Designing a minibinder against serine acetyltransferase

Our target is serine acetyltransferase from Bacilli, an enzyme of cysteine biosynthesis, and the sequence here may cover just one domain of it.

Target sequence: MKSLLYELKINSKISGLFIITYRFGNFVYYKVKVPLVRQLLMMIYYILDFFIMRLLGNSEIRAKCKIGTGLRIDHPYGIIIHNDATIGKNAIIRHQVTIGWSYSRKNGHGVPVIADNVEIGAGAKIIGNIHLGNNVKVGANAVVVNDVADYETVVGIPAQPLPSKINLD

Our starting design is an 84-residue minibinder: SHMSKPALEAKLKRLKHEMMMKALQLIKPLFQIIGSIINAPDDPNSEEGKKKDKEFKAFVARFEQLPAQTADLNDQILAVIAAL

Predicted structure:
Amino acid sequence: MKSLLYELKINSKISGLFIITYRFGNFVYYKVKVPLVRQLLMMIYYILDFFIMRLLGNSEIRAKCKIGTGLRIDHPYGIIIHNDATIGKNAIIRHQVTIGWSYSRKNGHGVPVIADNVEIGAGAKIIGNIHLGNNVKVGANAVVVNDVADYETVVGIPAQPLPSKINLD
Amino acid sequence: SHMSKPALEAKLKRLKHEMMMKALQLIKPLFQIIGSIINAPDDPNSEEGKKKDKEFKAFVARFEQLPAQTADLNDQILAVIAAL
């Protein structure tokens, strides 16, 4: 099991500021129930969020997000993660990634649910009521609008699985 | 098992005060963690680096322990409110 200390160790200084800001806000949002205390701590969180996430990093990773341990943010800039998103353990998220809500006739309404050990390339868009399996890799600038099975690498617009090794038979 | 309304209100005031004090205890370690991240030494193996790493670990440990401590106070406060 990975601790907050591990997360802060594996991230850059600015990414570390993102992580402590998010983890503090997440704790207050989910674990502090007394209204006046919650309001005080949320006010502190909103100040940190404004200066660190929005101003410094031009990003939105709100307290409500459910993100597992071991988060690594490689370049903490331009990251937008919807409030209702779920991301598993040991995710690697690069700059200019969007994880967002959408509607489609195939998948209905919703936000992505992302499993463990997922690596998300710079500029990728992961949109809608979809599931990304464990150990998925998302290529840079890919637009993911459909489910992705465990261990797949997806690229392109719309994102498709990379061909595995050449099938000679 | 039977508490008067004034006794319950006094208990509620004490519990809210204790909760506020616990919340304030969180603020200093939070800013110390932020400060330690910003001012991390170039050489983590120097004497200064080792000292800051020890301080950093202590702040993180305190931050991680406070959710359980505040949850117990939350439960006590809600129980008193329900009794009123």

The site is a largely hydrophobic, helical surface near the target's amino terminus. It runs from Leu4 to Leu48 and includes several lysines and a short loop at Val32, Lys33 and Val34. The binder lays two helices against it. Nothing here is tested at the bench: every structure and every effect on binding comes from computation. We compare each variant with the current lead, which at first is the starting design.

1. We begin on the binder's first helix, with aspartate in place of Leu24, which only grazes the target's Leu40. Predicted binding is reduced. The variant has no reliable pose, so we cannot read its contacts. Aspartate is a poor helix former, and it may also sit badly beside a hydrophobic surface.

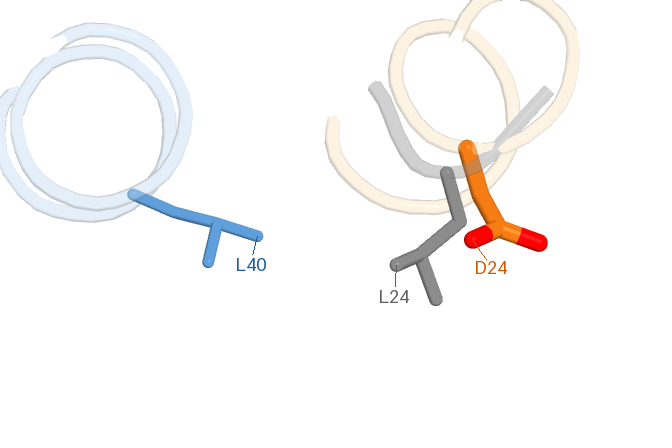
Aspartate in place of Leu24 near the target's Leu40, with the old side chain in gray, the new one in orange and target residues in blue. The close-ups each come from a single predicted structure, whose polar contacts are dashed; the text follows the consensus of the predictions, so the two can differ.

2. Next comes serine in place of Ile34, which rests against the target's Leu17 and Leu48. Computed binding goes down sharply, and the binder's placement becomes uncertain. A small, polar serine probably cannot fill the space between those leucines.

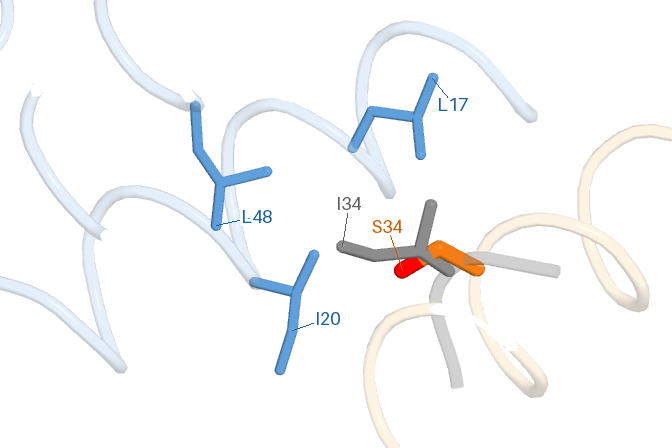
Serine in place of Ile34, models superimposed, with the target's Leu17, Ile20 and Leu48.

3. Now we put tyrosine in place of Ile33, whose partner on the target is Ile20. Predicted binding is greatly reduced. With no dependable structure we can only infer the cause, but the ring may need more room than this spot offers.

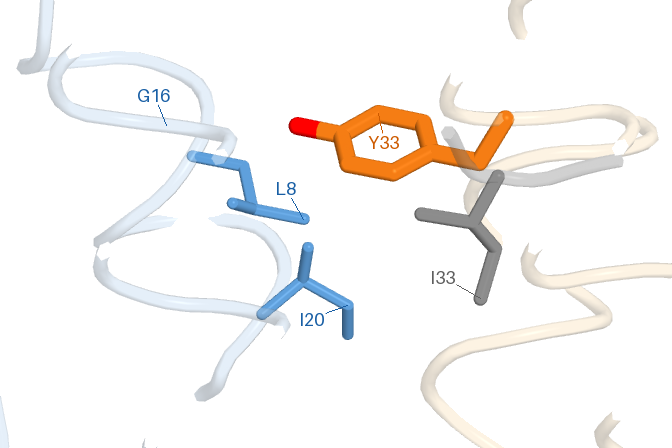
Tyrosine in place of Ile33, models superimposed, with the target's Leu8, Gly16 and Ile20.

4. Consider phenylalanine in place of Leu30, which nestles among the target's Ile20, Phe24 and Leu48. Computed binding goes down a long way, and no convincing complex emerges. Both side chains are hydrophobic, so the likely trouble is the shape of the broad, rigid ring.

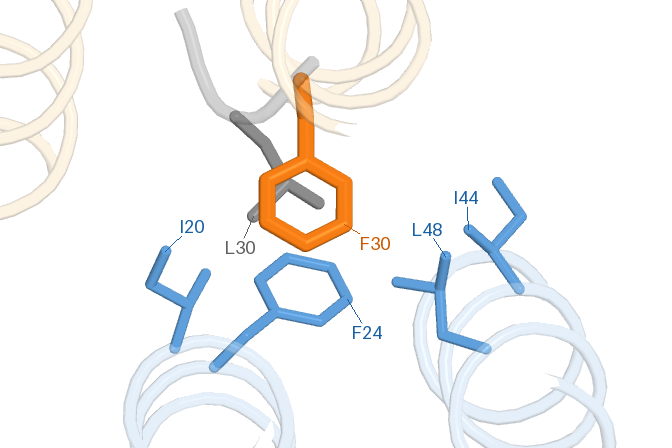
Phenylalanine in place of Leu30, with the target's Ile20, Phe24, Ile44 and Leu48.

5. One position along, we try lysine in place of Phe31, which leans on the target's Leu48. The result is a large reduction in predicted binding, with the pose left in doubt. Presumably the change removes a broad nonpolar face and brings a charge to a surface that cannot pair with it.

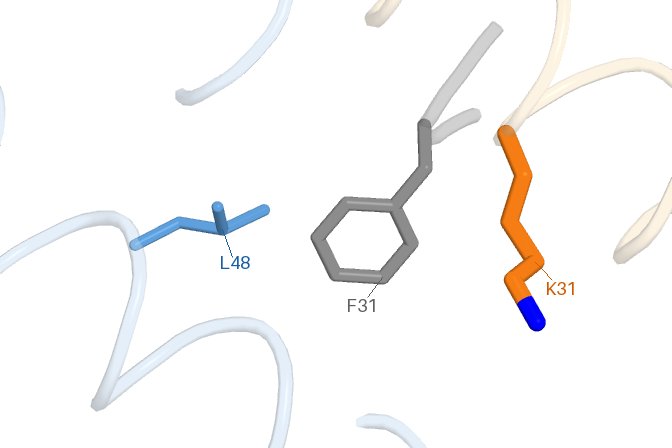
Lysine in place of Phe31, models superimposed, with the target's Leu48.

6. Here we have lysine in place of Leu30, the residue touching the target's Ile20, Phe24 and Leu48. Computed binding goes down steeply, and the binder finds no settled position. Burying a charged amine among those side chains would cost it its surrounding water and offer little in return.

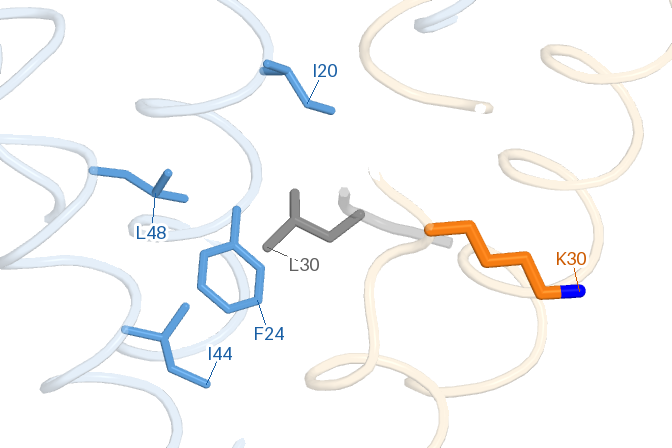
Lysine in place of Leu30, models superimposed, with the target's Ile20, Phe24, Ile44 and Leu48.

7. We move to histidine in place of Ala23, whose methyl group meets the target's Leu41. Predicted binding is much reduced, and the modelled complex is unreliable. Alanine often sits where helices approach closely, so a polar ring may hold them apart.

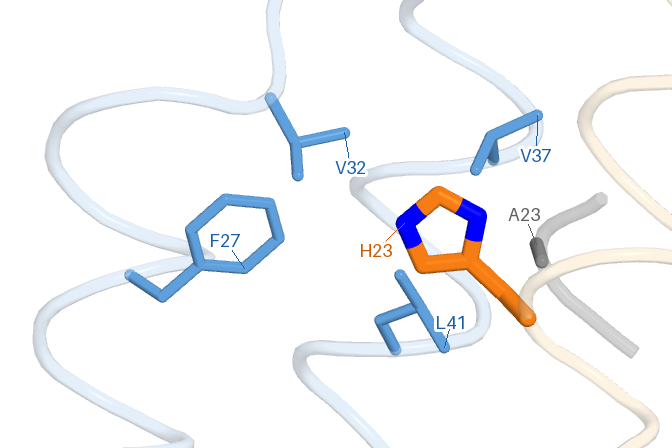
Histidine in place of Ala23, with the target's Phe27, Val32, Val37 and Leu41.

8. What about glycine in place of Ala23, the same neighbor of the target's Leu41? Computed binding goes down heavily, again without a trustworthy pose. Glycine gives up the methyl contact and tends to loosen a helix. Taken with histidine, this suggests the position needs something small that still supports the helix.

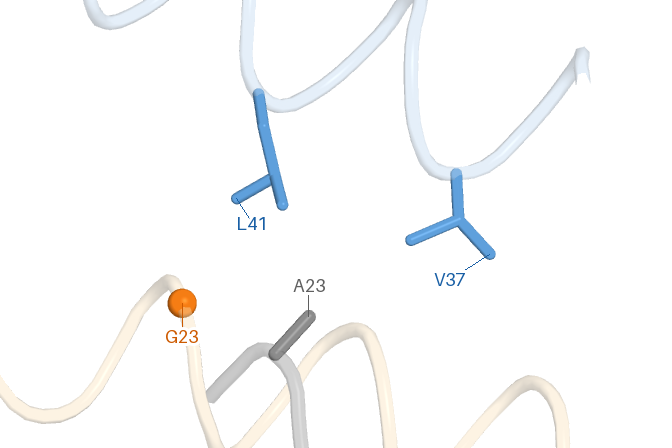
Glycine in place of Ala23, with the target's Val37 and Leu41.

9. We return to the target's Ile20, Phe24 and Leu48, with alanine in place of Leu30, which contacts all three. There is a large drop in computed binding, and no clear arrangement of the partners. Alanine suits a helix well, so the probable cost is the cavity it leaves.

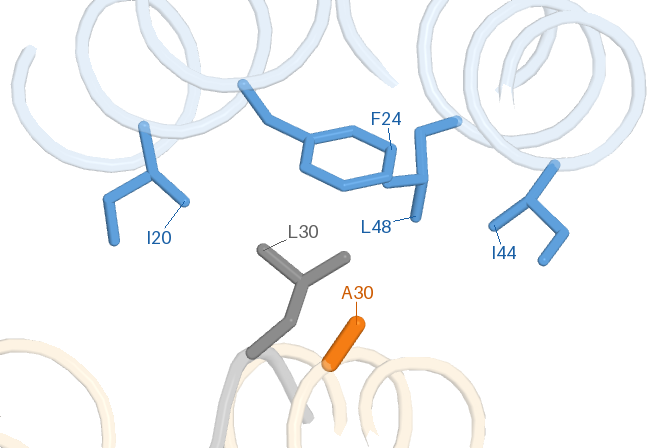
Alanine in place of Leu30, with the target's Ile20, Phe24, Ile44 and Leu48.

10. Then comes methionine in place of Leu30, facing that same trio. Predicted binding is essentially unchanged, and we keep leucine. Methionine holds on to the target's Phe24 and Leu48 but loses Ile20, while the binder's Ile37 picks up the target's Gly16. Unlike phenylalanine, lysine or alanine, it is both nonpolar and close to leucine in bulk, which probably explains the tolerance.

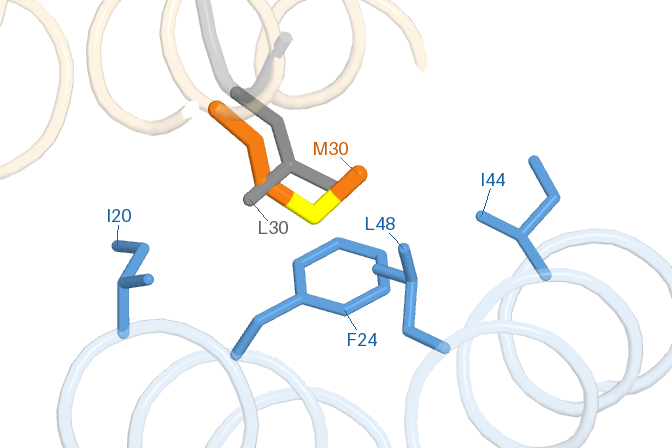
Methionine in place of Leu30, with the target's Ile20, Phe24, Ile44 and Leu48.

11. Take tryptophan in place of Ile33, which lies against the target's Ile20. Computed binding goes down sharply, leaving no pose we can rely on. Tyrosine behaves the same way, so the simplest reading is that large aromatic rings do not fit here.

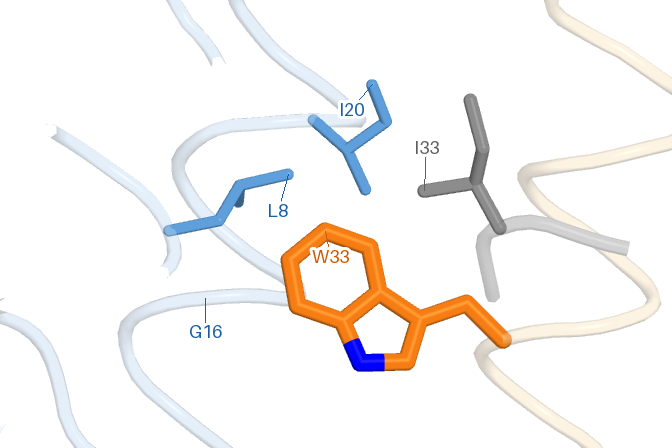
Tryptophan in place of Ile33, models superimposed, with the target's Leu8, Gly16 and Ile20.

12. Farther along, we put tyrosine in place of Ile38, which touches the target's Leu17. Predicted binding is strongly reduced, and how the variant would dock is unclear. The longer, flatter side chain may fail to reproduce isoleucine's compact fit against the leucine.

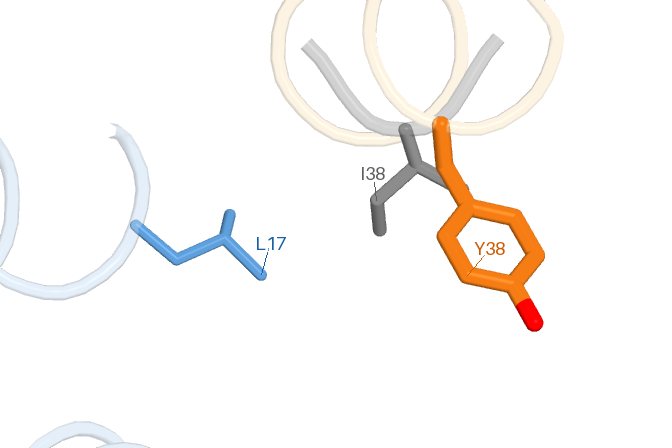
Tyrosine in place of Ile38, models superimposed, with the target's Leu17.

13. On the binder's second helix, we try glutamate in place of Lys57, which lies against the target's Leu5. Predicted binding is greatly improved, and this variant becomes the current lead. Glutamate also touches Leu5, so the contacts alone do not explain the gain. The target's Lys9 is one helical turn from Leu5, however, and reversing the binder's charge plausibly turns repulsion into attraction.

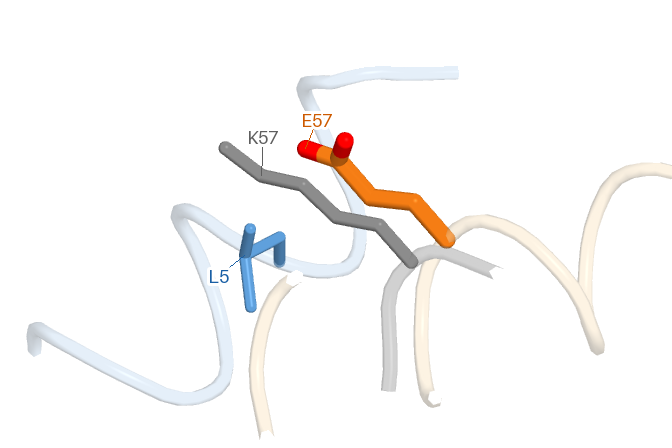
Glutamate in place of Lys57, models superimposed, with the target's Leu5.

14. With Glu57 carried forward, we test valine in place of Phe63, which in the current lead contacts the target's Phe24. Computed binding goes down, so phenylalanine stays. Valine only brushes the target's Leu4. Elsewhere, the binder's Lys16 reaches the target's Val34, and its Asn74 hydrogen-bonds to the backbone of Lys31. These gains apparently cannot make up for the lost aromatic contact.

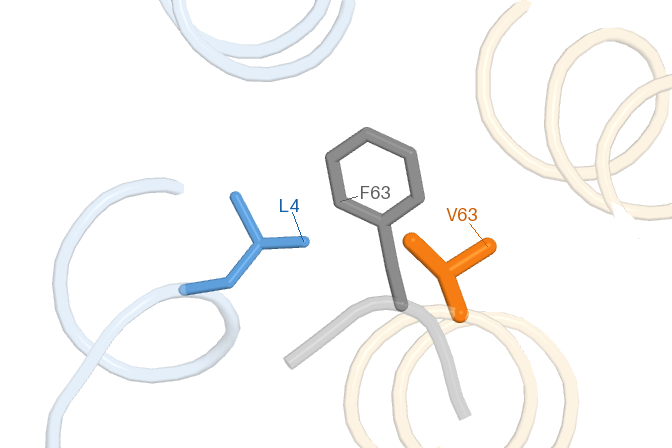
Valine in place of Phe63, models superimposed, with the target's Leu4.

15. Next is isoleucine in place of Thr70, which has no consistent contact with the target. Computed binding goes up substantially, and the current lead now carries Glu57 and Ile70. The isoleucine settles against the target's Phe27. The binder's Ala23 also regains Leu41, while its Asn74 touches Val32 and hydrogen-bonds to the backbone of Lys31. Isoleucine keeps threonine's branching but is larger and nonpolar, so it probably covers the ring and steadies this end of the interface.

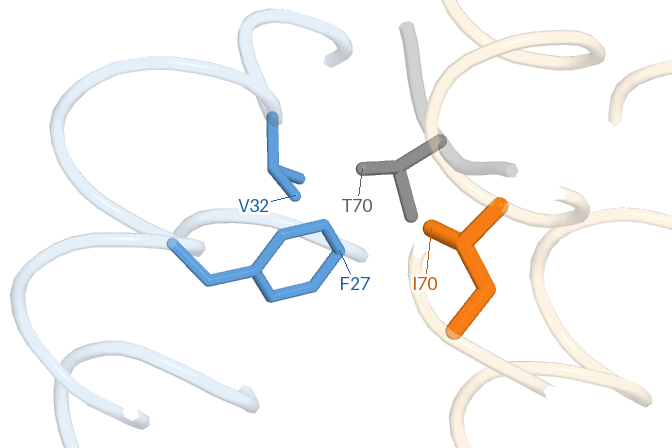
Isoleucine in place of Thr70, models superimposed, with the target's Phe27 and Val32.

16. Back on the first helix, we put arginine in place of Ile37, which touches the target's Lys13, Gly16 and Leu17. Predicted binding is about the same, and we retain isoleucine. Arginine keeps Leu17 and hydrogen-bonds to the target's backbone at Leu8, Asn11 and Ser12. The binder's Ala40 now touches the target's Lys13 and makes a backbone hydrogen bond to it, while Ile38 loses its own. The new polar bonds seem merely to offset what is given up.

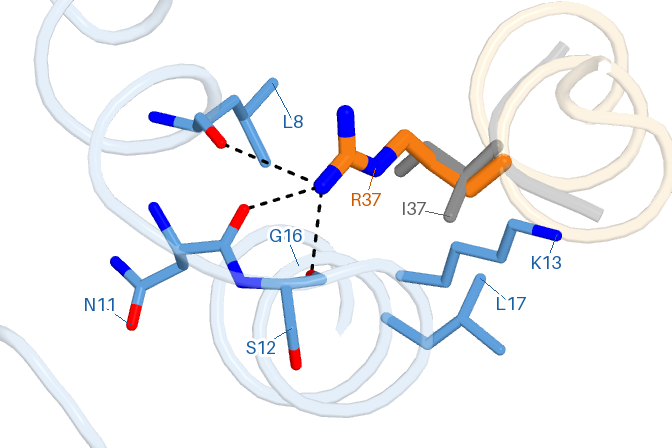
Arginine in place of Ile37, with the target's Leu8, Asn11, Ser12, Lys13, Gly16 and Leu17.

17. Now consider isoleucine in place of Phe56, which covers the target's Leu5 and Leu8. We see no real change in computed binding, and the current lead stands. Isoleucine just skims Leu8. The binder's Asp53 loses a salt bridge to the target's Lys9, Glu57 loses touch with that lysine, and Ile37 leaves Gly16. Meanwhile, the target's Lys13 gains a salt bridge from the binder's Asp42 and a backbone hydrogen bond from Ala40, which may balance the losses.

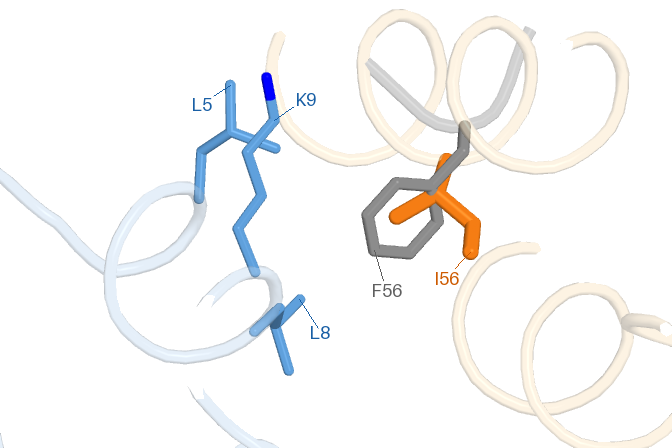
Isoleucine in place of Phe56, with the target's Leu5, Leu8 and Lys9.

18. We put glutamine in place of Pro67, which sits against the target's Phe27. Predicted binding is improved, and we carry the change forward. Glutamine keeps the Phe27 contact. The binder's Leu26 gains the target's Leu41, while its Glu64 loses a hydrogen bond to the backbone of Leu4. That exchange does not obviously explain the gain. Proline lacks the backbone amide hydrogen that a helix uses, so glutamine may allow a more regular second helix.

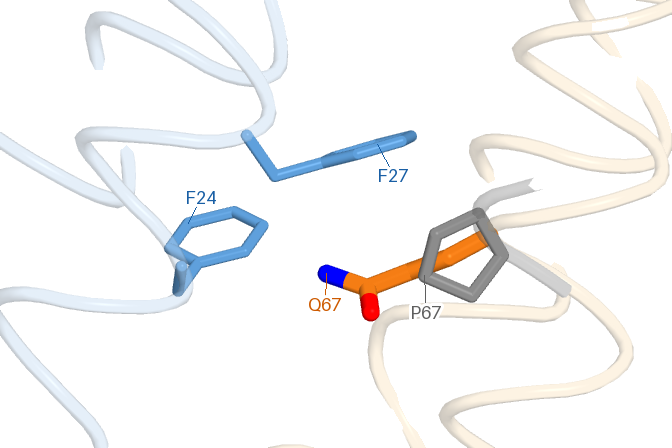
Glutamine in place of Pro67, with the target's Phe24 and Phe27.

That variant is the best overall. It carries Glu57, Ile70 and Gln67, all on the second helix. Its predicted binding is greatly improved over the start, and its interface is modelled with confidence, including salt bridges from the binder's Asp53 and Glu57 to the target's Lys9.

Final sequence: SHMSKPALEAKLKRLKHEMMMKALQLIKPLFQIIGSIINAPDDPNSEEGKKKDKEFEAFVARFEQLQAQIADLNDQILAVIAAL

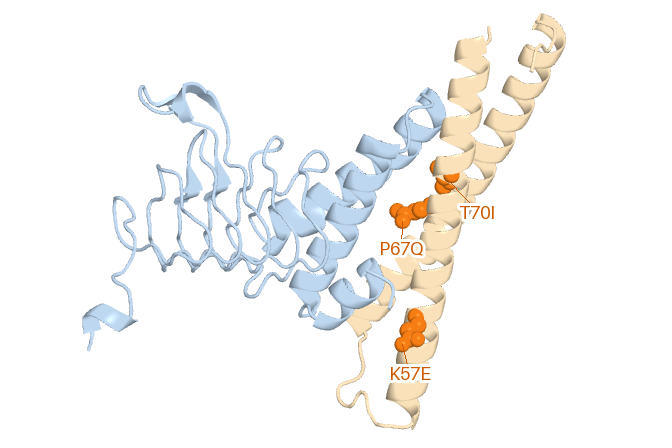
The whole final complex, with the target in pale blue, the binder in pale orange and the side chains that differ from the start as orange spheres.

So what does this target want from a binder? The predictions favor a closely fitted hydrophobic face on the first helix. That means alanine at 23 against the target's Leu41, and leucine or methionine at 30 against Phe24 and Leu48. It also means phenylalanine at 31 and isoleucines at 33, 34 and 38, which together cover the target's Leu17, Ile20, Ile44 and Leu48.

On the second helix, the predictions favor glutamate at 57 near the target's Lys9, phenylalanine at 63 against Phe24, and glutamine at 67 and isoleucine at 70 against Phe27. There is some latitude at binder positions 37 and 56, which accept arginine and isoleucine respectively.

They argue against new rings at binder positions 23, 30, 33 and 38, and against charges at 24, 30 and 31. They also disfavor shrinking the side chains at 23, 30, 34 and 63. In these models, the hydrophobic center needs side chains of the right size and shape, and acidic residues belong at the edge, beside the target's Lys9.